Mutations in an antibody Fv directed at a DUF5626 domain-containing protein

The target is a DUF5626 domain-containing protein from Levilactobacillus brevis.

Target sequence (residues cited without a prefix): MAHSSALSWSASYTIVTSGNKIKNVSNIKVSTRLGAITKKYMVKDSASKVTLHLTRSIGAVKYQAALSAHMQKGKLYVTFT

Starting Fv (heavy chain H: and light chain L:, each numbered sequentially): VH: QVQLVQSGAEVKKPGASVKVSCKASGYTSDDLAFHWVRQAPGQGLEWMGEILRKDGKTNYNEKFNTRVTMTRDTSTSTVYMELSSLRSEDTAVYYCVLEEFLPYGGLRNYWGQGTTVTVSS VL: DIQLTQSPSFLSASVGDRVTITCSASTSVKYLEWYQQKPGKAPKLLIYTTSHLQSGVPSRFSGSGSGTEFTLTISSLQPEDFATYYCHQDSGIPDTFGQGTKLEIK

Backbone model:
Amino acid sequence: MAHSSALSWSASYTIVTSGNKIKNVSNIKVSTRLGAITKKYMVKDSASKVTLHLTRSIGAVKYQAALSAHMQKGKLYVTFT
Amino acid sequence: QVQLVQSGAEVKKPGASVKVSCKASGYTSDDLAFHWVRQAPGQGLEWMGEILRKDGKTNYNEKFNTRVTMTRDTSTSTVYMELSSLRSEDTAVYYCVLEEFLPYGGLRNYWGQGTTVTVSS
Amino acid sequence: DIQLTQSPSFLSASVGDRVTITCSASTSVKYLEWYQQKPGKAPKLLIYTTSHLQSGVPSRFSGSGSGTEFTLTISSLQPEDFATYYCHQDSGIPDTFGQGTKLEIK
């Protein structure tokens, strides 16, 4: 699953599922055209949810974002905050 | 096993400069961020800045912006913090901190042993 | 700068007690970290991203909160938990820490 801004940055990763469980996460890719990625890490929130956390700095300003994958009732829900 | 080993204690006079080194080993990720944090005697923690290992990009606490310089040597896995125009209030323990990204391990955070810098006349 | 104010600054408690420490931010922050520091030692990360335990941290520690108000809770205090605790934010430049909460044995 992936999220991107055509103007400045993108993030993606691959999940492997079995039912509502996330069995594996791989292929974590993060890039930015502006500034730098100063922090990134993956959290397993539960057996059915993972979140990639990112901090990007552009000049003296930080932007923090999260990209979540959540399996519920056999469906994948992707949220970006 | 990640280890951060810092250079030894320093005694300096006001107006001098100090350069503290921090050598990292045992990490597995190529995406690393280093921070420097200091702690004056009996006081809390104060963030000085960060440097990315990969490209050397820095962000400094504006309190120190003109006095602090952070550099890295990727061939020796060493980062440096230089603080100039030292004052008595710069007396502190200086810590290097490594943040390492692991796909399933969440955030990994490692601290060096600290370097005592004493500024006195 | 984002100021973090911890409450209380000092706390006296007994083994087995439930302990809550709060951290109040001067403006909204997205994530909060909690560190434990024992005398003569470097700080140790306990909680990151507000509520996630660092590897090796006992489950009696928990973090919660959002916006400007955050808490660290120790559900049943153990002898090794007597230390100074700091909250930390990295939502802006510079990073900042709270002033610390010293947790002492009663």

All structures described here are computed models, and the binding outcomes drawn from them are predictions, not measurements.

In round 1, the paired mutations H:F101L and H:Y104A are predicted to hurt binding severely. In the starting design, these CDR-H3 rings cover much of the target: H:F101 packs against I28, K40, Y41 and L52, while H:Y104 rests on N24 and V25 and hydrogen-bonds to the V25 backbone. The variant cannot be placed reliably on the target. Lost aromatic surface is a plausible cause, but neither mutation can be blamed individually.

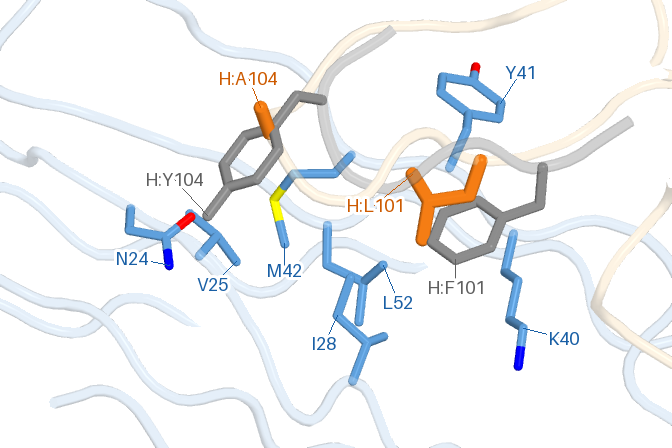
H:F101L and H:Y104A near target V25, I28, K40 and Y41, with old side chains in gray, new ones in orange and target residues in blue. These views use one predicted model apiece and draw its polar contacts as dashes; the discussion ignores those that don't recur across predictions.

Round 2 combines H:L52N with H:F101M, and the models suggest that this variant binds far less strongly than the starting design. Polar asparagine replaces the CDR-H2 leucine that lies against T38, and flexible methionine replaces the phenylalanine ring. Again no dependable complex emerges. Both double mutants remove H:F101, which hints that the ring matters, although each carries a second change.

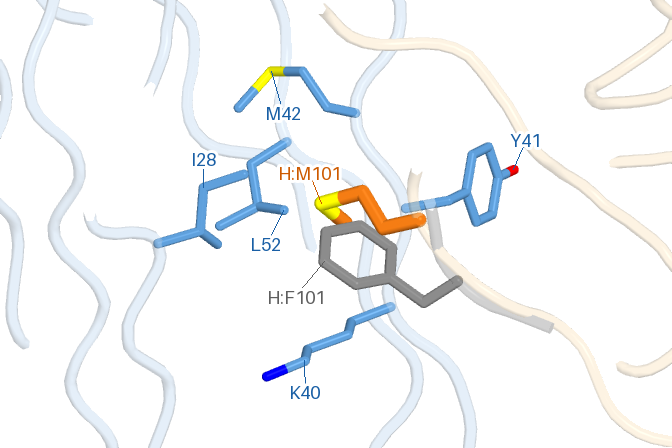
H:F101M near target I28, K40, Y41, M42 and L52.

In round 3, the binder with H:A33Q is predicted to roughly match the starting design. This CDR-H1 alanine only grazes T38, and the longer glutamine does little more, brushing T38 and K39. Elsewhere, H:Y104 picks up contact with V50. The position appears to have room for a larger polar side chain without profiting from it, and alanine stays.

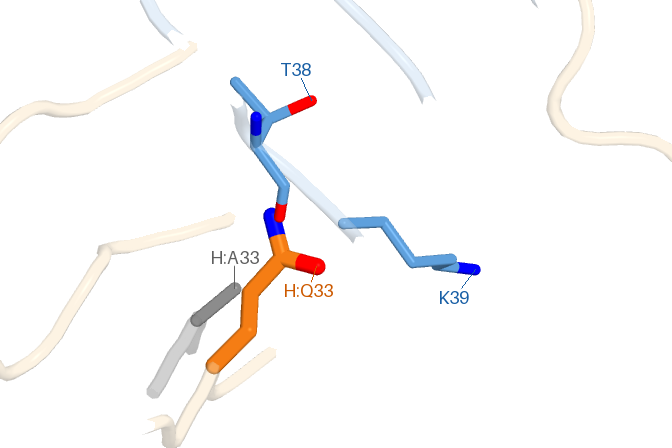
H:A33Q near target T38 and K39.

In round 4, L:K30L strongly disfavors complex formation in the models. The CDR-L1 lysine packs against Q64 and hydrogen-bonds to the backbones of Q64 and T81, whereas the leucine variant has no trustworthy docked arrangement. Leucine is shorter and its side chain cannot donate a hydrogen bond, so this site probably needs a long residue with a polar tip.

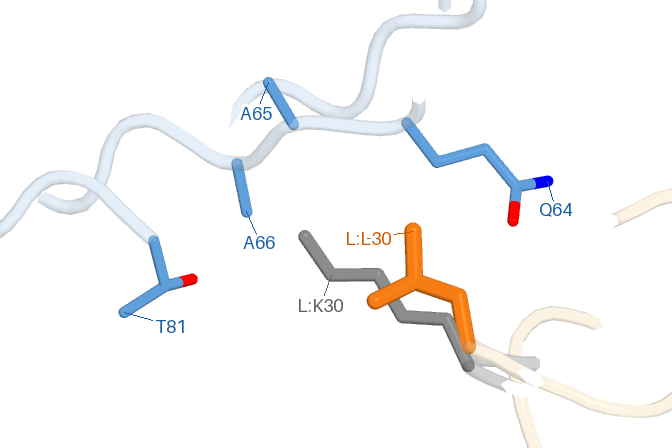
L:K30L, with the variant laid onto the earlier design's pose, near target Q64, A65, A66 and T81.

In round 5, the predicted effect of H:K57T on binding is an improvement. Lysine and threonine both pack against A36 from CDR-H2, and L:T49 loses its packing on Y41, so the contacts do not explain the gain. A compact, neutral side chain may cost less to immobilize and may better suit a lysine-rich surface. This variant becomes the working design.

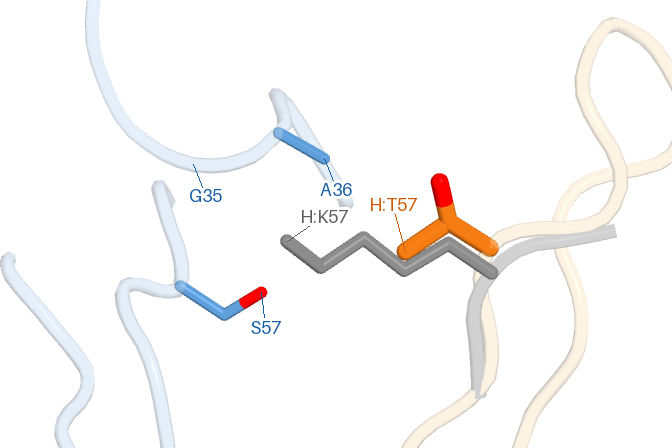
H:K57T near target G35, A36 and S57.

In round 6, the L:Y31E variant is predicted to bind the target worse than the working design. The CDR-L1 tyrosine hydrogen-bonds to H53 and packs against both H53 and Q64, while glutamate scarcely reaches H53. Negative charge seems a poor substitute for a ring that provides a broad packing face and a well-placed polar group. Tyrosine is retained.

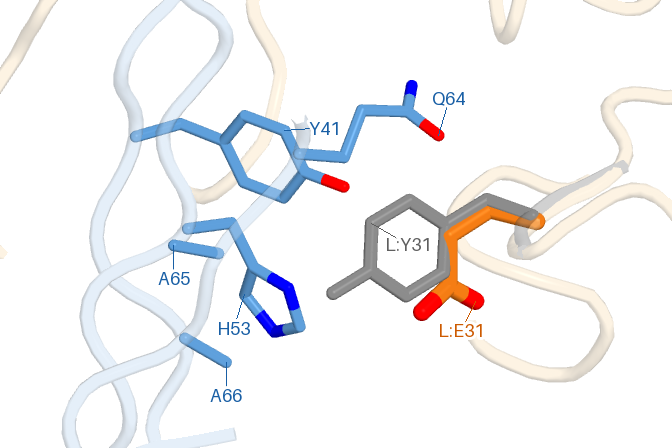
L:Y31E near target Y41, H53 and Q64.

In round 7, the H:L52Y change is expected to hurt binding. Tyrosine packs on T38 as leucine does, but the surrounding interface rearranges. H:E50 gains a salt bridge to K62, L:K30 meets A65 and L:T49 packs on H53. Against this, H:D31 loses its salt bridge to K40, H:L107 leaves K39 and L:K30 gives up its hydrogen bond to the Q64 backbone. The bulkier ring may shift how the Fv sits, and leucine is kept.

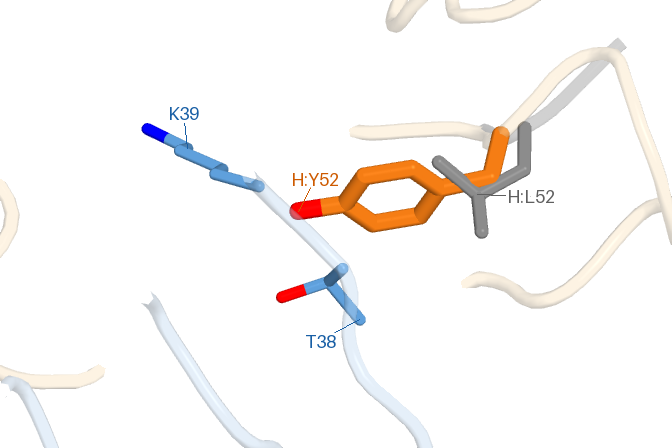
H:L52Y, with the old binder laid onto the new pose, near target T38 and K39.

Round 8 introduces L:Y48F, and the models suggest that it binds about as strongly as the working design. This framework tyrosine packs against Y41; phenylalanine preserves that contact and also reaches V43, while a salt bridge forms between H:E50 and K62. The hydroxyl therefore looks dispensable as long as the ring remains. The mutation is not adopted.

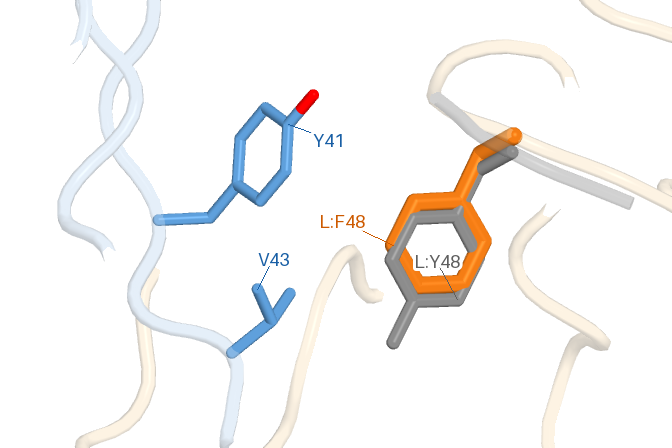
L:Y48F near target Y41 and V43.

In round 9, the binder with L:I93W is predicted to underperform the working design by a wide margin. The CDR-L3 isoleucine sits against A60 and K62, where a target loop runs into a strand. With tryptophan, no convincing complex is obtained. The likeliest reading is that the rigid indole is too large for this space.

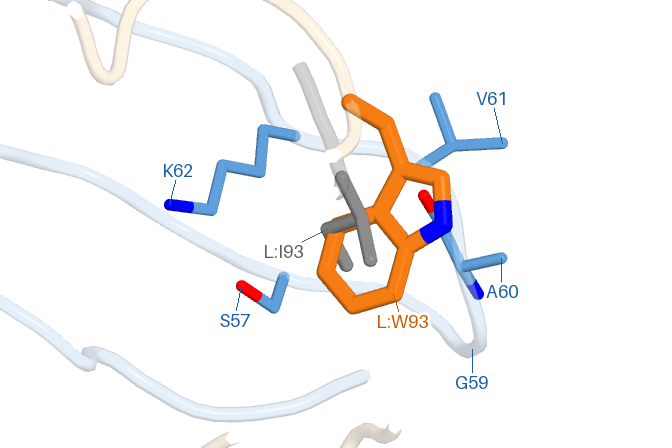
L:I93W near target G59, A60, V61 and K62.

In round 10, L:I93S likely disfavors complex formation, though the predicted loss is milder than with tryptophan. Serine still touches A60 but no longer packs on K62, and H:N59 loses its hydrogen bond to S57. Together, the two substitutions suggest that the site prefers a medium-sized hydrophobic residue, long enough to lie along the lysine without crowding the loop. Isoleucine remains.

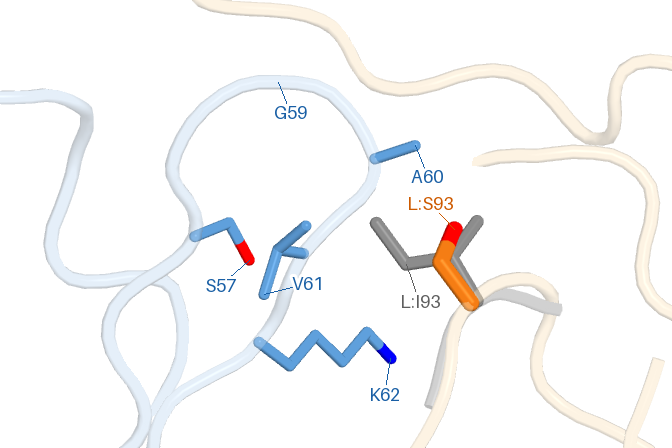
L:I93S near target S57, A60 and K62.

In round 11, the computed effect of L:D95N on binding, judged against the working design, is an improvement. The CDR-L3 aspartate forms a salt bridge with K62, and asparagine holds the same lysine through a hydrogen bond. K62 now pairs with H:E50 and L:D90 instead, the latter giving up a hydrogen bond to Q64. Neutralizing one of several nearby carboxylates may ease their mutual repulsion while leaving the lysine well compensated. L:D95N joins H:K57T in the working design.

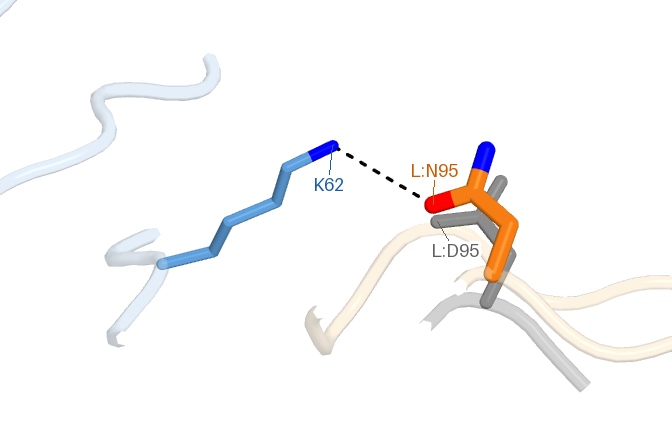
L:D95N beside target K62.

In round 12, the H:E99K variant is predicted to bind the target much worse. The CDR-H3 glutamate forms a salt bridge with K39, and the mutation puts a positive charge close to that same lysine. H:E50 also loses its packing on T38, and L:N95 its hydrogen bond to K62. Repulsion between the lysines is the probable cause, although a charge reversal cannot show whether the original salt bridge is needed. The mutation is discarded.

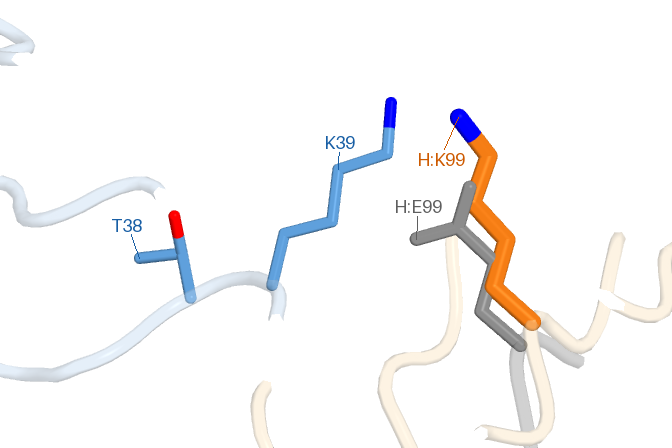
H:E99K near target T38 and K39.

In round 13, the L:S91Y change hurts predicted binding. The small CDR-L3 serine hydrogen-bonds to Q64, whereas tyrosine only packs against it. L:K30 no longer packs on Q64, and L:D90 trades its salt bridge with K62 for a hydrogen bond to Q64. The ring seems to intrude on a close polar network around the glutamine, and serine is retained.

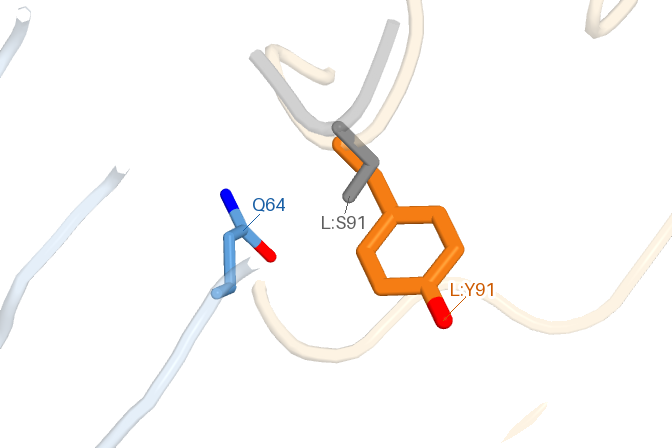
L:S91Y beside target Q64.

Round 14 introduces H:G106R, and the variant appears in the models to bind far less strongly than the working design. This CDR-H3 glycine makes a backbone-to-backbone hydrogen bond with M42, in a target strand. The arginine variant settles into no reliable position. Such a close main-chain approach may leave no room for a large side chain, or may require a loop conformation that glycine adopts most easily. Glycine stays.

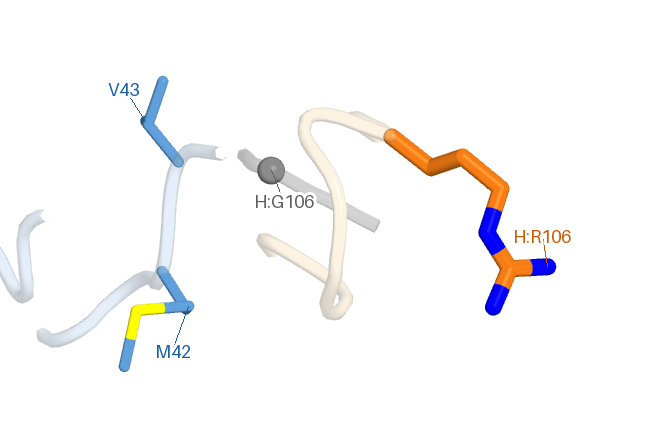
H:G106R near target M42 and V43.

In round 15, the binder with H:Y104M is expected to match the working design. Tyrosine at this stage packs on V25, and methionine keeps that contact while extending to K44 and V50. A sizeable nonpolar side chain thus seems sufficient here without being aromatic, although this does not establish whether the alanine of round 1 would be tolerated alone. With no predicted gain, tyrosine is kept.

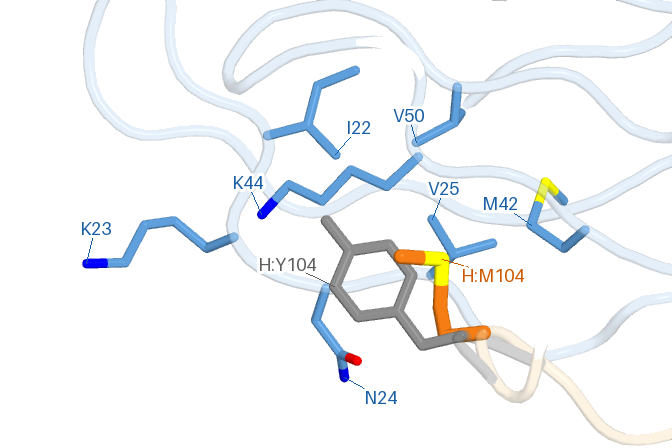
H:Y104M near target V25, K44 and V50.

In round 16, H:E99L together with L:K30R is predicted to favor complex formation. Leucine replaces the salt bridge to K39 with packing against that lysine. Arginine preserves the packing on Q64 and the hydrogen bonds to the Q64 and T81 backbones, and adds packing on A65 and a further hydrogen bond to T81. L:D90 exchanges its salt bridge with K62 for a hydrogen bond to Q64. The glutamate is evidently replaceable in this setting, perhaps because L:D90 and L:E33 pair with K39, while arginine supplies the hydrogen-bond donors that leucine lacks in round 4. Neither mutation is tested alone, so the gain belongs to the pair, and both are adopted.

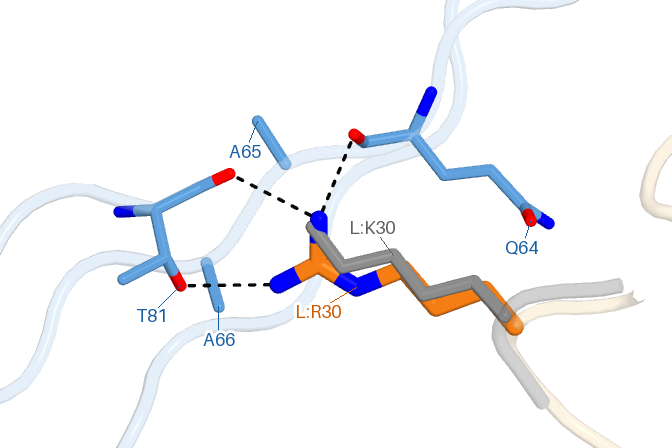
L:K30R near target Q64, A65, A66 and T81.

The best design overall carries H:K57T, H:E99L, L:K30R and L:D95N. It is predicted to bind far better than the starting Fv, and its interface is modeled with confidence.

Final sequence: VH: QVQLVQSGAEVKKPGASVKVSCKASGYTSDDLAFHWVRQAPGQGLEWMGEILRKDGTTNYNEKFNTRVTMTRDTSTSTVYMELSSLRSEDTAVYYCVLLEFLPYGGLRNYWGQGTTVTVSS VL: DIQLTQSPSFLSASVGDRVTITCSASTSVRYLEWYQQKPGKAPKLLIYTTSHLQSGVPSRFSGSGSGTEFTLTISSLQPEDFATYYCHQDSGIPNTFGQGTKLEIK

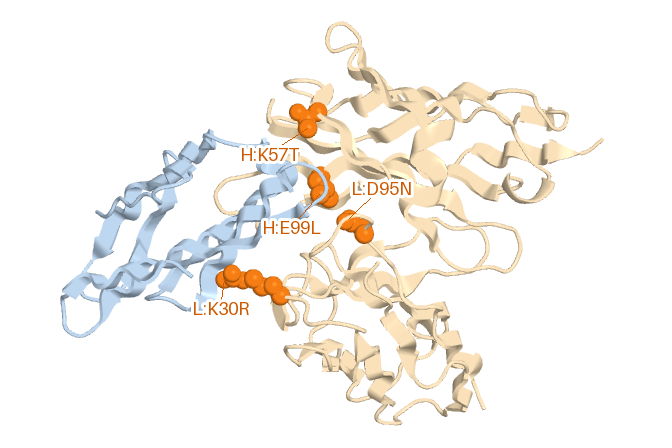
The whole final complex, with the target in pale blue, the binder in pale orange and side chains that differ from the start as orange spheres.

Against this target, the predictions favor a CDR-H3 that lays nonpolar side chains along the strand from T38 to Y41: phenylalanine at H:101, though it is only ever changed alongside another residue, and leucines at H:99 and H:107. They also favor glycine at H:106 and accept tyrosine or methionine at H:104, over V25. In CDR-H2, leucine at H:52 suits T38 and threonine at H:57 suits A36. In the light chain, the preference is for a long, positively charged hydrogen-bond donor at L:30 near Q64 and T81, tyrosine at L:31 against H53, a small polar residue at L:91 beside Q64, and a medium-sized hydrophobe at L:93 against A60 and K62. Either tyrosine or phenylalanine serves at L:48, against Y41.

The target's K39, K40 and K62 find acidic partners in the final model, namely L:E33 and L:D90, H:D31, and H:E50, respectively. More negative charge is not necessarily better, however, since neutral asparagine is preferred at L:95. The predictions argue against positive charge next to K39, against bulky residues at H:52, H:106, L:91 and L:93, and against giving up the polar tip at L:30, the ring at L:31 or the hydrophobic reach of L:93.